Client: What are the sequences?

Consultant: The target is a DUF2000 domain-containing protein from Alphaproteobacteria: MQEDLRLAIIVNPELPLGLLANTVGTISIGLGAKLPYIAARQLTDKSGTAIDISSDRPVPVLQADAETIRSIVLKAASFEERQAVVAFPAFARSMHVYAEYEKTFPDKELSSETIDGVGIAGPAKWVRSLTGSLKLLR

The starting binder is a nanobody, numbered sequentially rather than by an antibody scheme: QVQLVESGGGLVQAGGSLRLSCAASGSISDLDITGWYRQAPGKQRELVAAIIFEGNIDYADSVKGRFTLSRDNAKNTVYLQMNSLKPEDTAVYYCNVQSIGSYWGQGTQVTVSS

Folding the sequences together gives this model.
């Protein structure tokens, strides 16, 4: 079963609140799309109203500076243990149309880019190795 | 329905020690984020210490080196050992467990006299 699966989102705390919230939100969508089983259920209340669940496990939101986030992205992307690595590079902010983002991305080198946030998912030991020194977003 | 009961608060002289305990009525999972927050009068509630992942404990800078957070899973209990207490540590201390939802205790008063 997927009990060993851990999720973590790391975001730059210097982002303005709205951009920070959007970054976490869009990363969460990517994690859910890669791992739909963590939210593939409905719950029904006593009156018969059904809702979809958000996540069946905690999703800690941690903070790190941009350089640390970039390092985590590059490490996580290279490991077999990864089940999801969802990154939001800063240059995505200026892309008004997704097609433009897709066209631009191959001209970029992530090792040289500012990364606003990253969501990772994988085995607990692996996630801990990438995030064990990080603090919760305040 | 997890209920959290804090104990161990009280009045102590500056430089003294206290150990807070938080007993949970249900099981605390290794996936749960567990720890302590505090709130002084007129101030916002702030993180004191939390276990995020096995082996990762996030301490507030103001308590690092003085406070130690630990968890006994067999007893469903989280402990906060507070050493070298300062008047600035005076606050209501709240136990917190974050699983799918967030659960809070009712708080225990810690008062550090100068």
């Amino acid at each position: 079963m997927q009990e060993d699966l851990r999720l973590a989102i790391i975001v730059n705390p210097e982002l303005p609140l709205g951009l920070l919230a959007n970054t976490v939100g869009t990363i969460s969508i990517g994690l859910g799309a890669k791992l739909p089983y963590i939210a593939a259920r409905q719950l029904t209340d006593k009156s018969g109203t059904a809702i979809d669940i958000s996540s069946d496990r905690p999703v800690p939101v941690l903070q790190a500076d941009a350089e640390t986030i970039r390092s985590i992205v590059l490490k996580a992307a290279s490991f077999e243990e990864r089940q999801a690595v969802v990154a939001f590079p800063a240059f995505a902010r200026s892309m008004h149309v997704y097609a433009e983002y897709e066209k631009t991305f191959p001209d970029k080198e992530l090792s040289s880019e500012t990364i606003d946030g990253v969501g990772i998912a994988g085995p607990a030991k692996w996630v801990r190795s990438l995030t064990g020194s990080l603090k919760l977003l305040r | 329905q997890v209920q959290l009961v804090e104990s161990g608060g009280g009045l102590v002289q500056a430089g003294g020690s206290l150990r807070l305990s938080c007993a949970a009525s249900g099981s605390i999972s290794d996936l749960d984020i567990t720890g302590w927050y505090r709130q002084a009068p007129g101030k916002q509630r702030e993180l004191v210490a939390a276990i995020i992942f096995e082996g990762n404990i996030d301490y507030a800078d103001s308590v690092k080196g003085r406070f130690t957070l630990s968890r006994d899973n067999a007893k469903n209990t989280v402990y906060l050992q507070m050493n070298s207490l300062k008047p600035e540590d005076t606050a209501v201390y709240y136990c917190n467990v974050q699983s799918i939802g967030s659960y809070w205790g009712q708080g225990t008063q810690v008062t550090v006299s100068s």

Client: Where does it sit?

Consultant: Against a hydrophobic patch of the target, including P58, P60, L62, V127 and L136, flanked by basic R6, R128, K135 and R138. The binder's CDR2 makes most of the contacts. Every structure and binding outcome here is computed rather than measured. Each variant is compared with the parent sequence, the best design so far.

Client: Is predicted binding better after L31D?

Consultant: Not better; about the same, so the parent sequence stays. In CDR1, both side chains rest against the target's R6 and P58. Aspartate adds a salt bridge to R6, perhaps only offsetting the cost of shedding water.

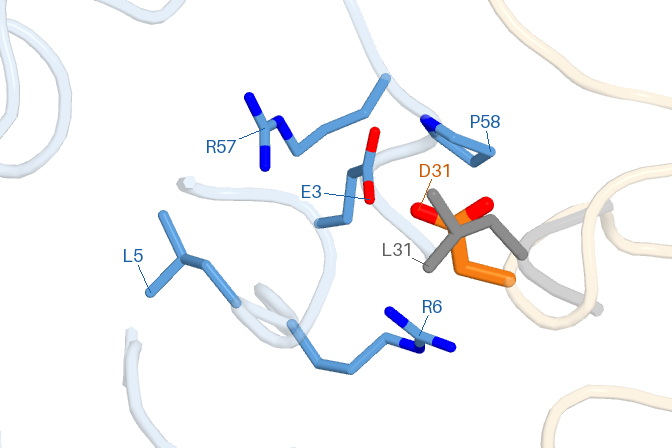
L31D near the target's R6 and P58, with the old side chain gray, the new one orange and target residues blue. Here and below, any dashes link polar atoms that lie close in one sampled model; the text follows the consensus of the predictions, so the two can differ.

Client: Suppose someone swaps in F53E. Is that an upgrade?

Consultant: No, a predicted downgrade. This CDR2 ring lies against the target's P60 and V127. With glutamate, no reliable pose emerges, probably because a charge suits that nonpolar surface poorly.

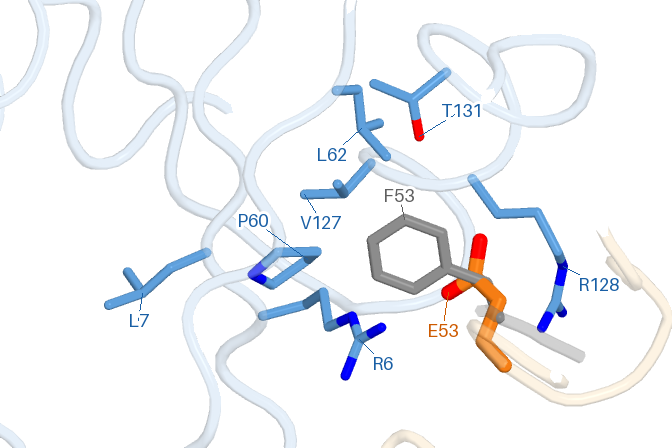
F53E beside the target's P60 and V127.

Client: If I introduce I52P, does predicted binding go down?

Consultant: Yes, it drops. CDR2's I52 nestles among the target's P60, L62 and L136. Proline leaves the placement uncertain; it may both shorten that reach and distort the backbone.

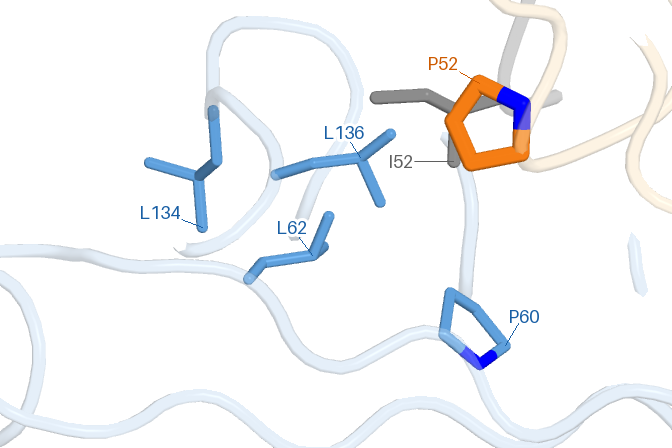
I52P among the target's P60, L62 and L136.

Client: Should I prioritize A50W with F53V?

Consultant: No, predicted binding falls, and the complex is poorly defined. CDR2's A50 only grazes the target's L136. Tryptophan could crowd that spot, or valine could fall short of P60 and V127.

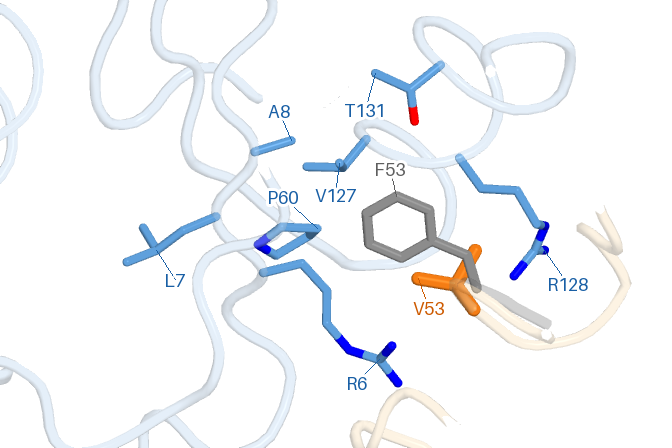
F53V, laid onto the parent sequence's pose, near the target's P60 and V127.

Client: Is D32S with E54D an upgrade over the parent sequence?

Consultant: No, it's a predicted downgrade, without a dependable pose. CDR1's D32 brushes the target's P58, while CDR2's E54 forms a salt bridge with R128. Aspartate may be too short for that bridge, but either edit could be responsible.

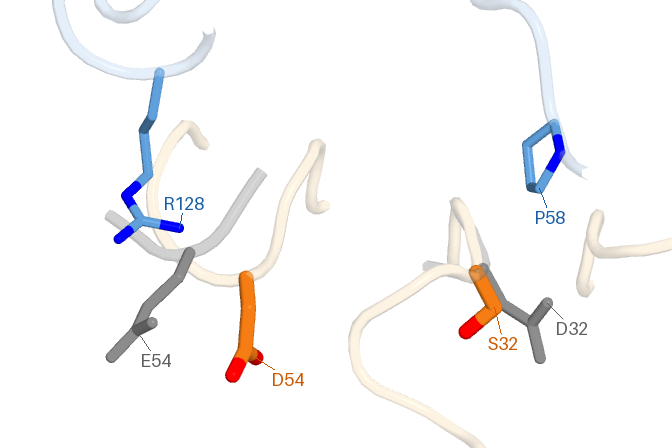
E54D and D32S with the target's R128 and P58.

Client: Is predicted binding better after E54S alone?

Consultant: No, it's worse, and the binder's position becomes unclear. Serine lacks both the charge and the length to pair with the target's R128, suggesting that this bridge matters.

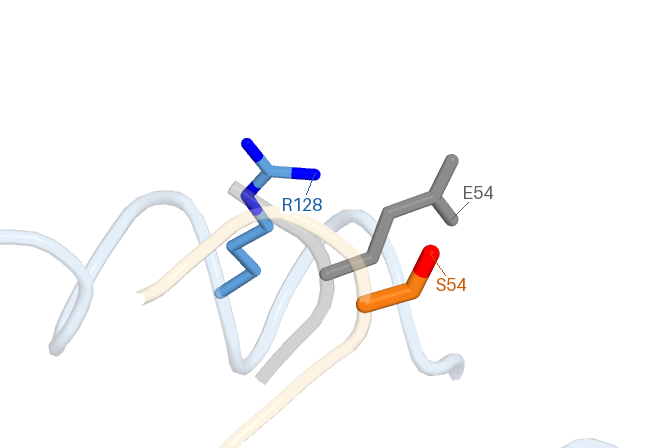
E54S facing the target's R128.

Client: Would swapping in T34V and F53L be an upgrade?

Consultant: No, more of a wash in the predictions. CDR1 position 34 makes no lasting contact either way. Leucine still covers the target's P60 and V127, so a ring seems optional, and its backbone hydrogen-bonds to R128. The binder's E54 gains a bridge to R6, while N56 loses a hydrogen bond to T131.

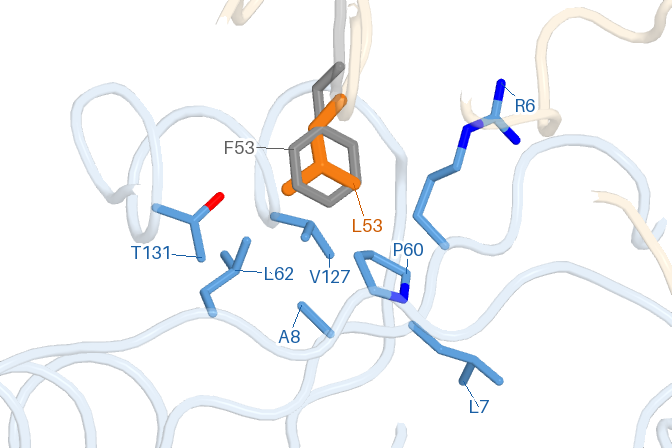
F53L beside the target's P60 and V127.

Client: If I introduce D32F and E54K, does predicted binding go down?

Consultant: Yes, it drops, with no trustworthy pose. Lysine replaces an attraction to the target's R128 with likely repulsion, though the bulky ring near P58 may also contribute.

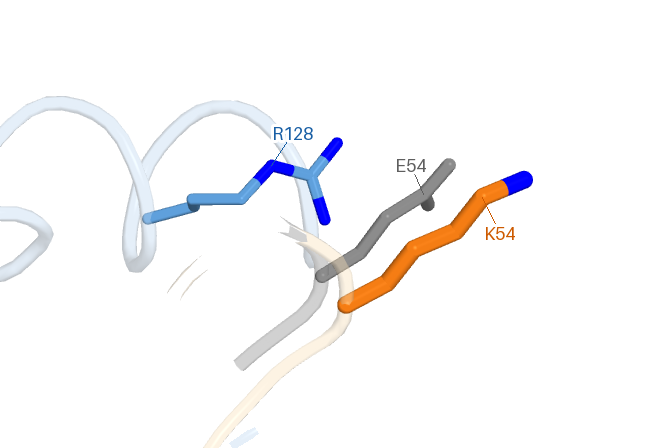
E54K facing the target's R128.

Client: Should I prioritize D32K?

Consultant: No, predicted binding falls and the pose is unresolved. D32's faint contact with the target's P58 doesn't explain that. Positive charge may be unwelcome near this basic surface.

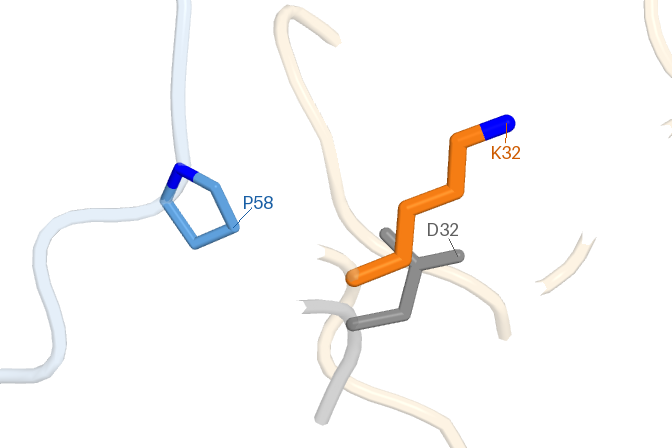
D32K near the target's P58.

Client: Is L31D with G55Y an upgrade over the parent sequence?

Consultant: Yes, a predicted upgrade, and both edits carry forward. CDR2's glycine has no steady contact, whereas tyrosine lies against the target's R128 and G132 and hydrogen-bonds to T131. D31 bridges to R6 again. Elsewhere, the binder's I33 reaches L136, L47 reaches R138 and E54 pairs with R6, while F53 leaves V127. Since L31D alone changes little, tyrosine probably supplies the gain.

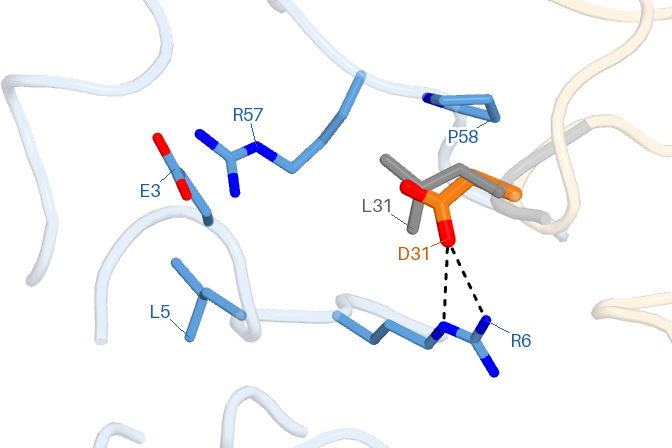
L31D near the target's R6 and P58.

Client: Is predicted binding better after F53W with Q98Y?

Consultant: Better, yes, and this becomes the parent sequence. Tryptophan keeps the target's R6 and P60 and recovers V127. In CDR3, glutamine only skims P58, while tyrosine settles against P58 and V59 and hydrogen-bonds to the V59 backbone. The binder's D31, I33 and I52 give up some packing. Both larger side chains plausibly fill space, but their shares can't be separated.

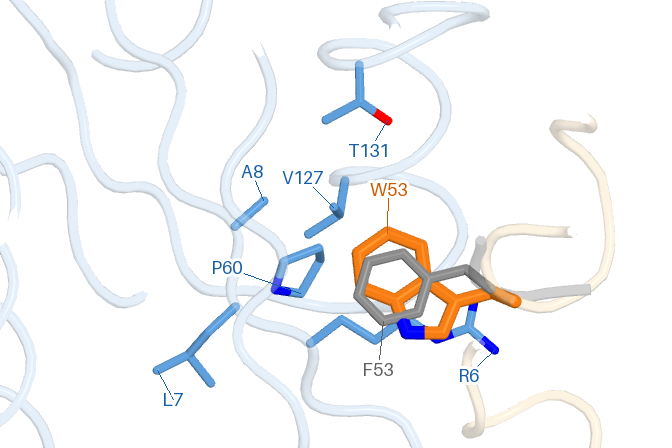
F53W among the target's R6, P60 and V127.

Client: Suppose someone swaps in W53K and Y98V. An upgrade?

Consultant: No, a large predicted downgrade, with no convincing placement. Lysine would bring positive charge beside the target's R6, and valine cannot make tyrosine's side-chain hydrogen bond to V59.

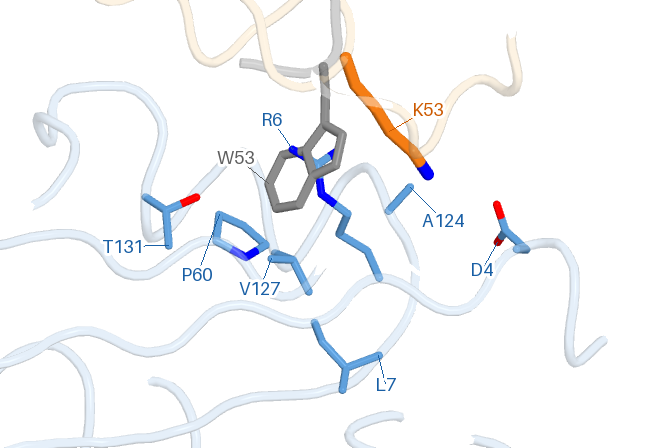
W53K near the target's R6, P60 and V127.

Client: If I introduce W53F and Y55D, does predicted binding go down?

Consultant: Yes, sharply. Phenylalanine keeps tryptophan's target partners, R6, P60 and V127. Aspartate bridges to R128 but gives up tyrosine's packing and its hydrogen bond to T131. Despite gains at the binder's I52, hydrogen bonds from D30 to R6 and Y98 to V59 also disappear. I suspect the missing tyrosine, though it isn't isolated.

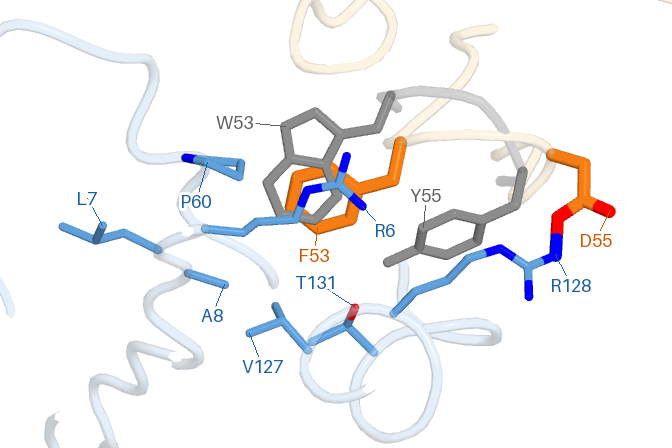
W53F and Y55D near the target's R6, P60, V127, R128 and T131.

Client: Should I prioritize Y55N with Y98G?

Consultant: No, predicted binding falls steeply, and the pose is in doubt. This removes one ring from the target's R128 and G132 and another from P58 and V59. Small replacements probably leave those surfaces uncovered.

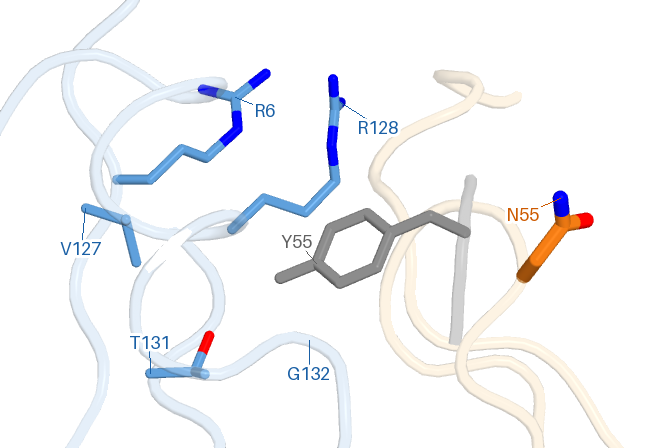
Y55N near the target's R128, T131 and G132.

Client: Is I100D an upgrade over the parent sequence?

Consultant: Yes, it's a predicted upgrade, and it carries forward. Either side chain at this CDR3 position makes only glancing contact with the target's S55 and D56. The binder's I33 gains packing on P58, but the contacts don't really explain the improvement.

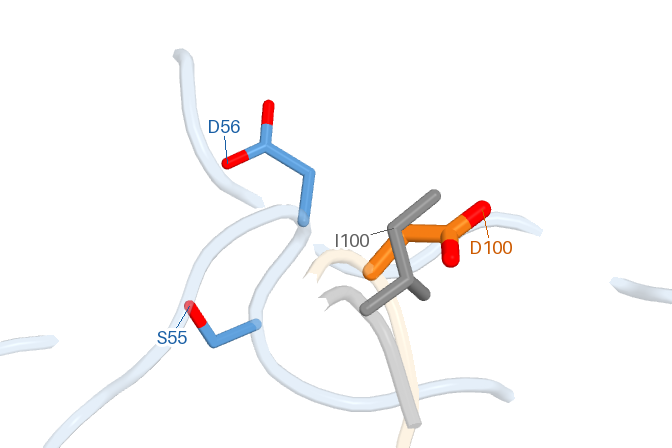
I100D beside the target's S55 and D56.

Client: Is predicted binding better after D58N?

Consultant: No, it's far worse. At this CDR2 position, asparagine preserves the packing on the target's K135 and the hydrogen bond to the L136 backbone, but loses the salt bridge with R138. The binder's framework D61 also loses its bridge to K135. With shape nearly unchanged, charge looks decisive.

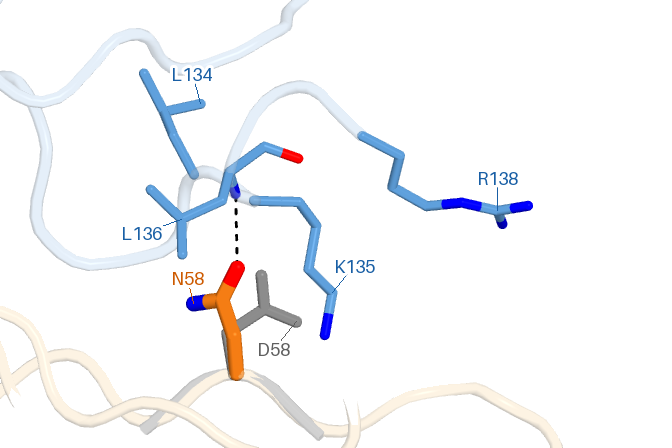
D58N near the target's K135, L136 and R138.

Client: Would swapping in D31I and W53R be an upgrade?

Consultant: No, a major predicted downgrade, with no settled pose. Isoleucine cannot bridge to the target's R6, and arginine would put a like charge beside it, over P60 and V127. Since leucine is tolerated at binder position 31 earlier, arginine is the likelier cause.

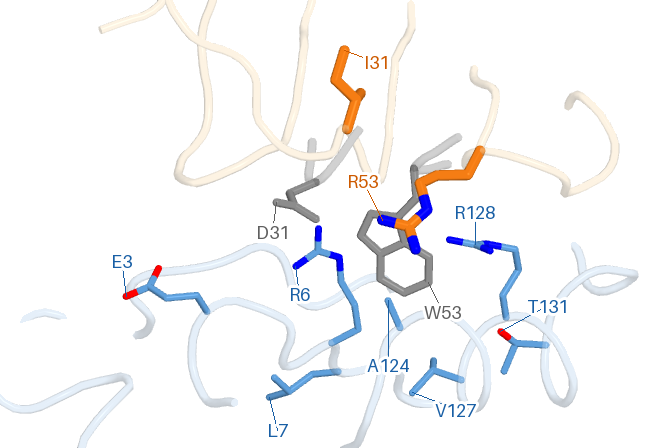
W53R and D31I near the target's R6 and V127.

Client: If I introduce D31N, does predicted binding go down?

Consultant: No, it holds roughly steady, and the parent sequence stays. A hydrogen bond replaces the salt bridge to the target's R6, while the bridge to K135 passes from the binder's D61 to D58. Charge appears dispensable at position 31.

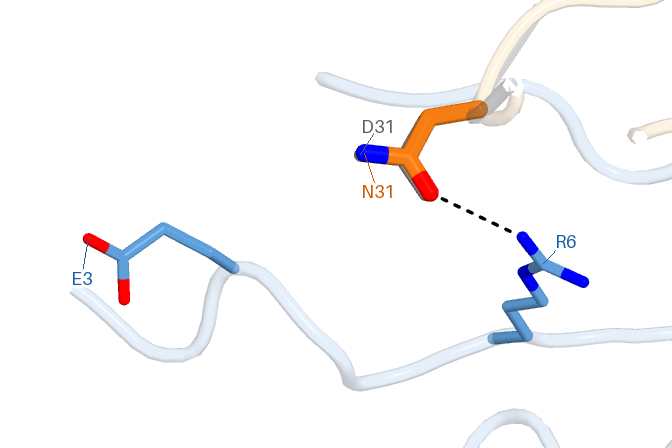
D31N beside the target's E3 and R6.

Client: Which design is best overall?

Consultant: The one carrying L31D, F53W, G55Y, Q98Y and I100D. Its modelled interface is confident, and its predicted binding is far better than at the start: QVQLVESGGGLVQAGGSLRLSCAASGSISDDDITGWYRQAPGKQRELVAAIIWEYNIDYADSVKGRFTLSRDNAKNTVYLQMNSLKPEDTAVYYCNVYSDGSYWGQGTQVTVSS

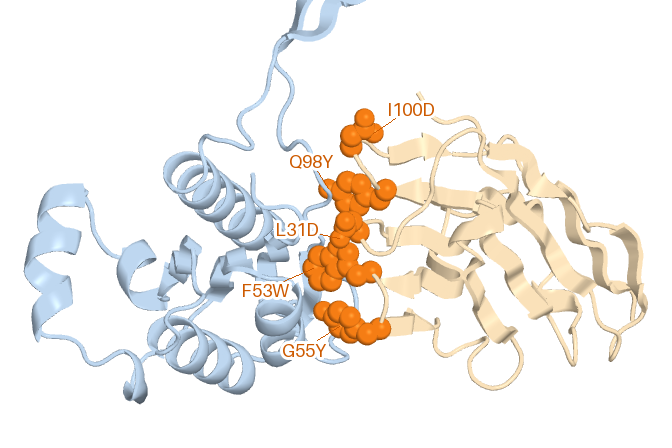
The final complex, with the target pale blue, the binder pale orange and side chains that differ from the start as orange spheres.

Client: So what does this target want from a binder?

Consultant: The predictions favor a hydrophobic core with acidic edges, carried mainly by CDR2. That means keeping the binder's I52 against the target's L136 and a sizeable nonpolar side chain at 53 over P60 and V127. They favor tyrosine at 55 against R128, T131 and G132, and the pairing of W53 with Y98, which covers P58 and bonds to V59.

At the edges, they favor the binder's E54 for the target's R6 and R128, and D58 for R138. N56 bonds to the target's backbone throughout the confident poses, though it is never varied. Binder position 31 is forgiving, and aspartate beats isoleucine at 100 for unclear reasons.

They disfavor proline at 52, charge at 53, lysine at 32, losing the acids at 54 or 58, and the combinations that shrink the tyrosines. An added salt bridge alone is no guarantee of better predicted binding.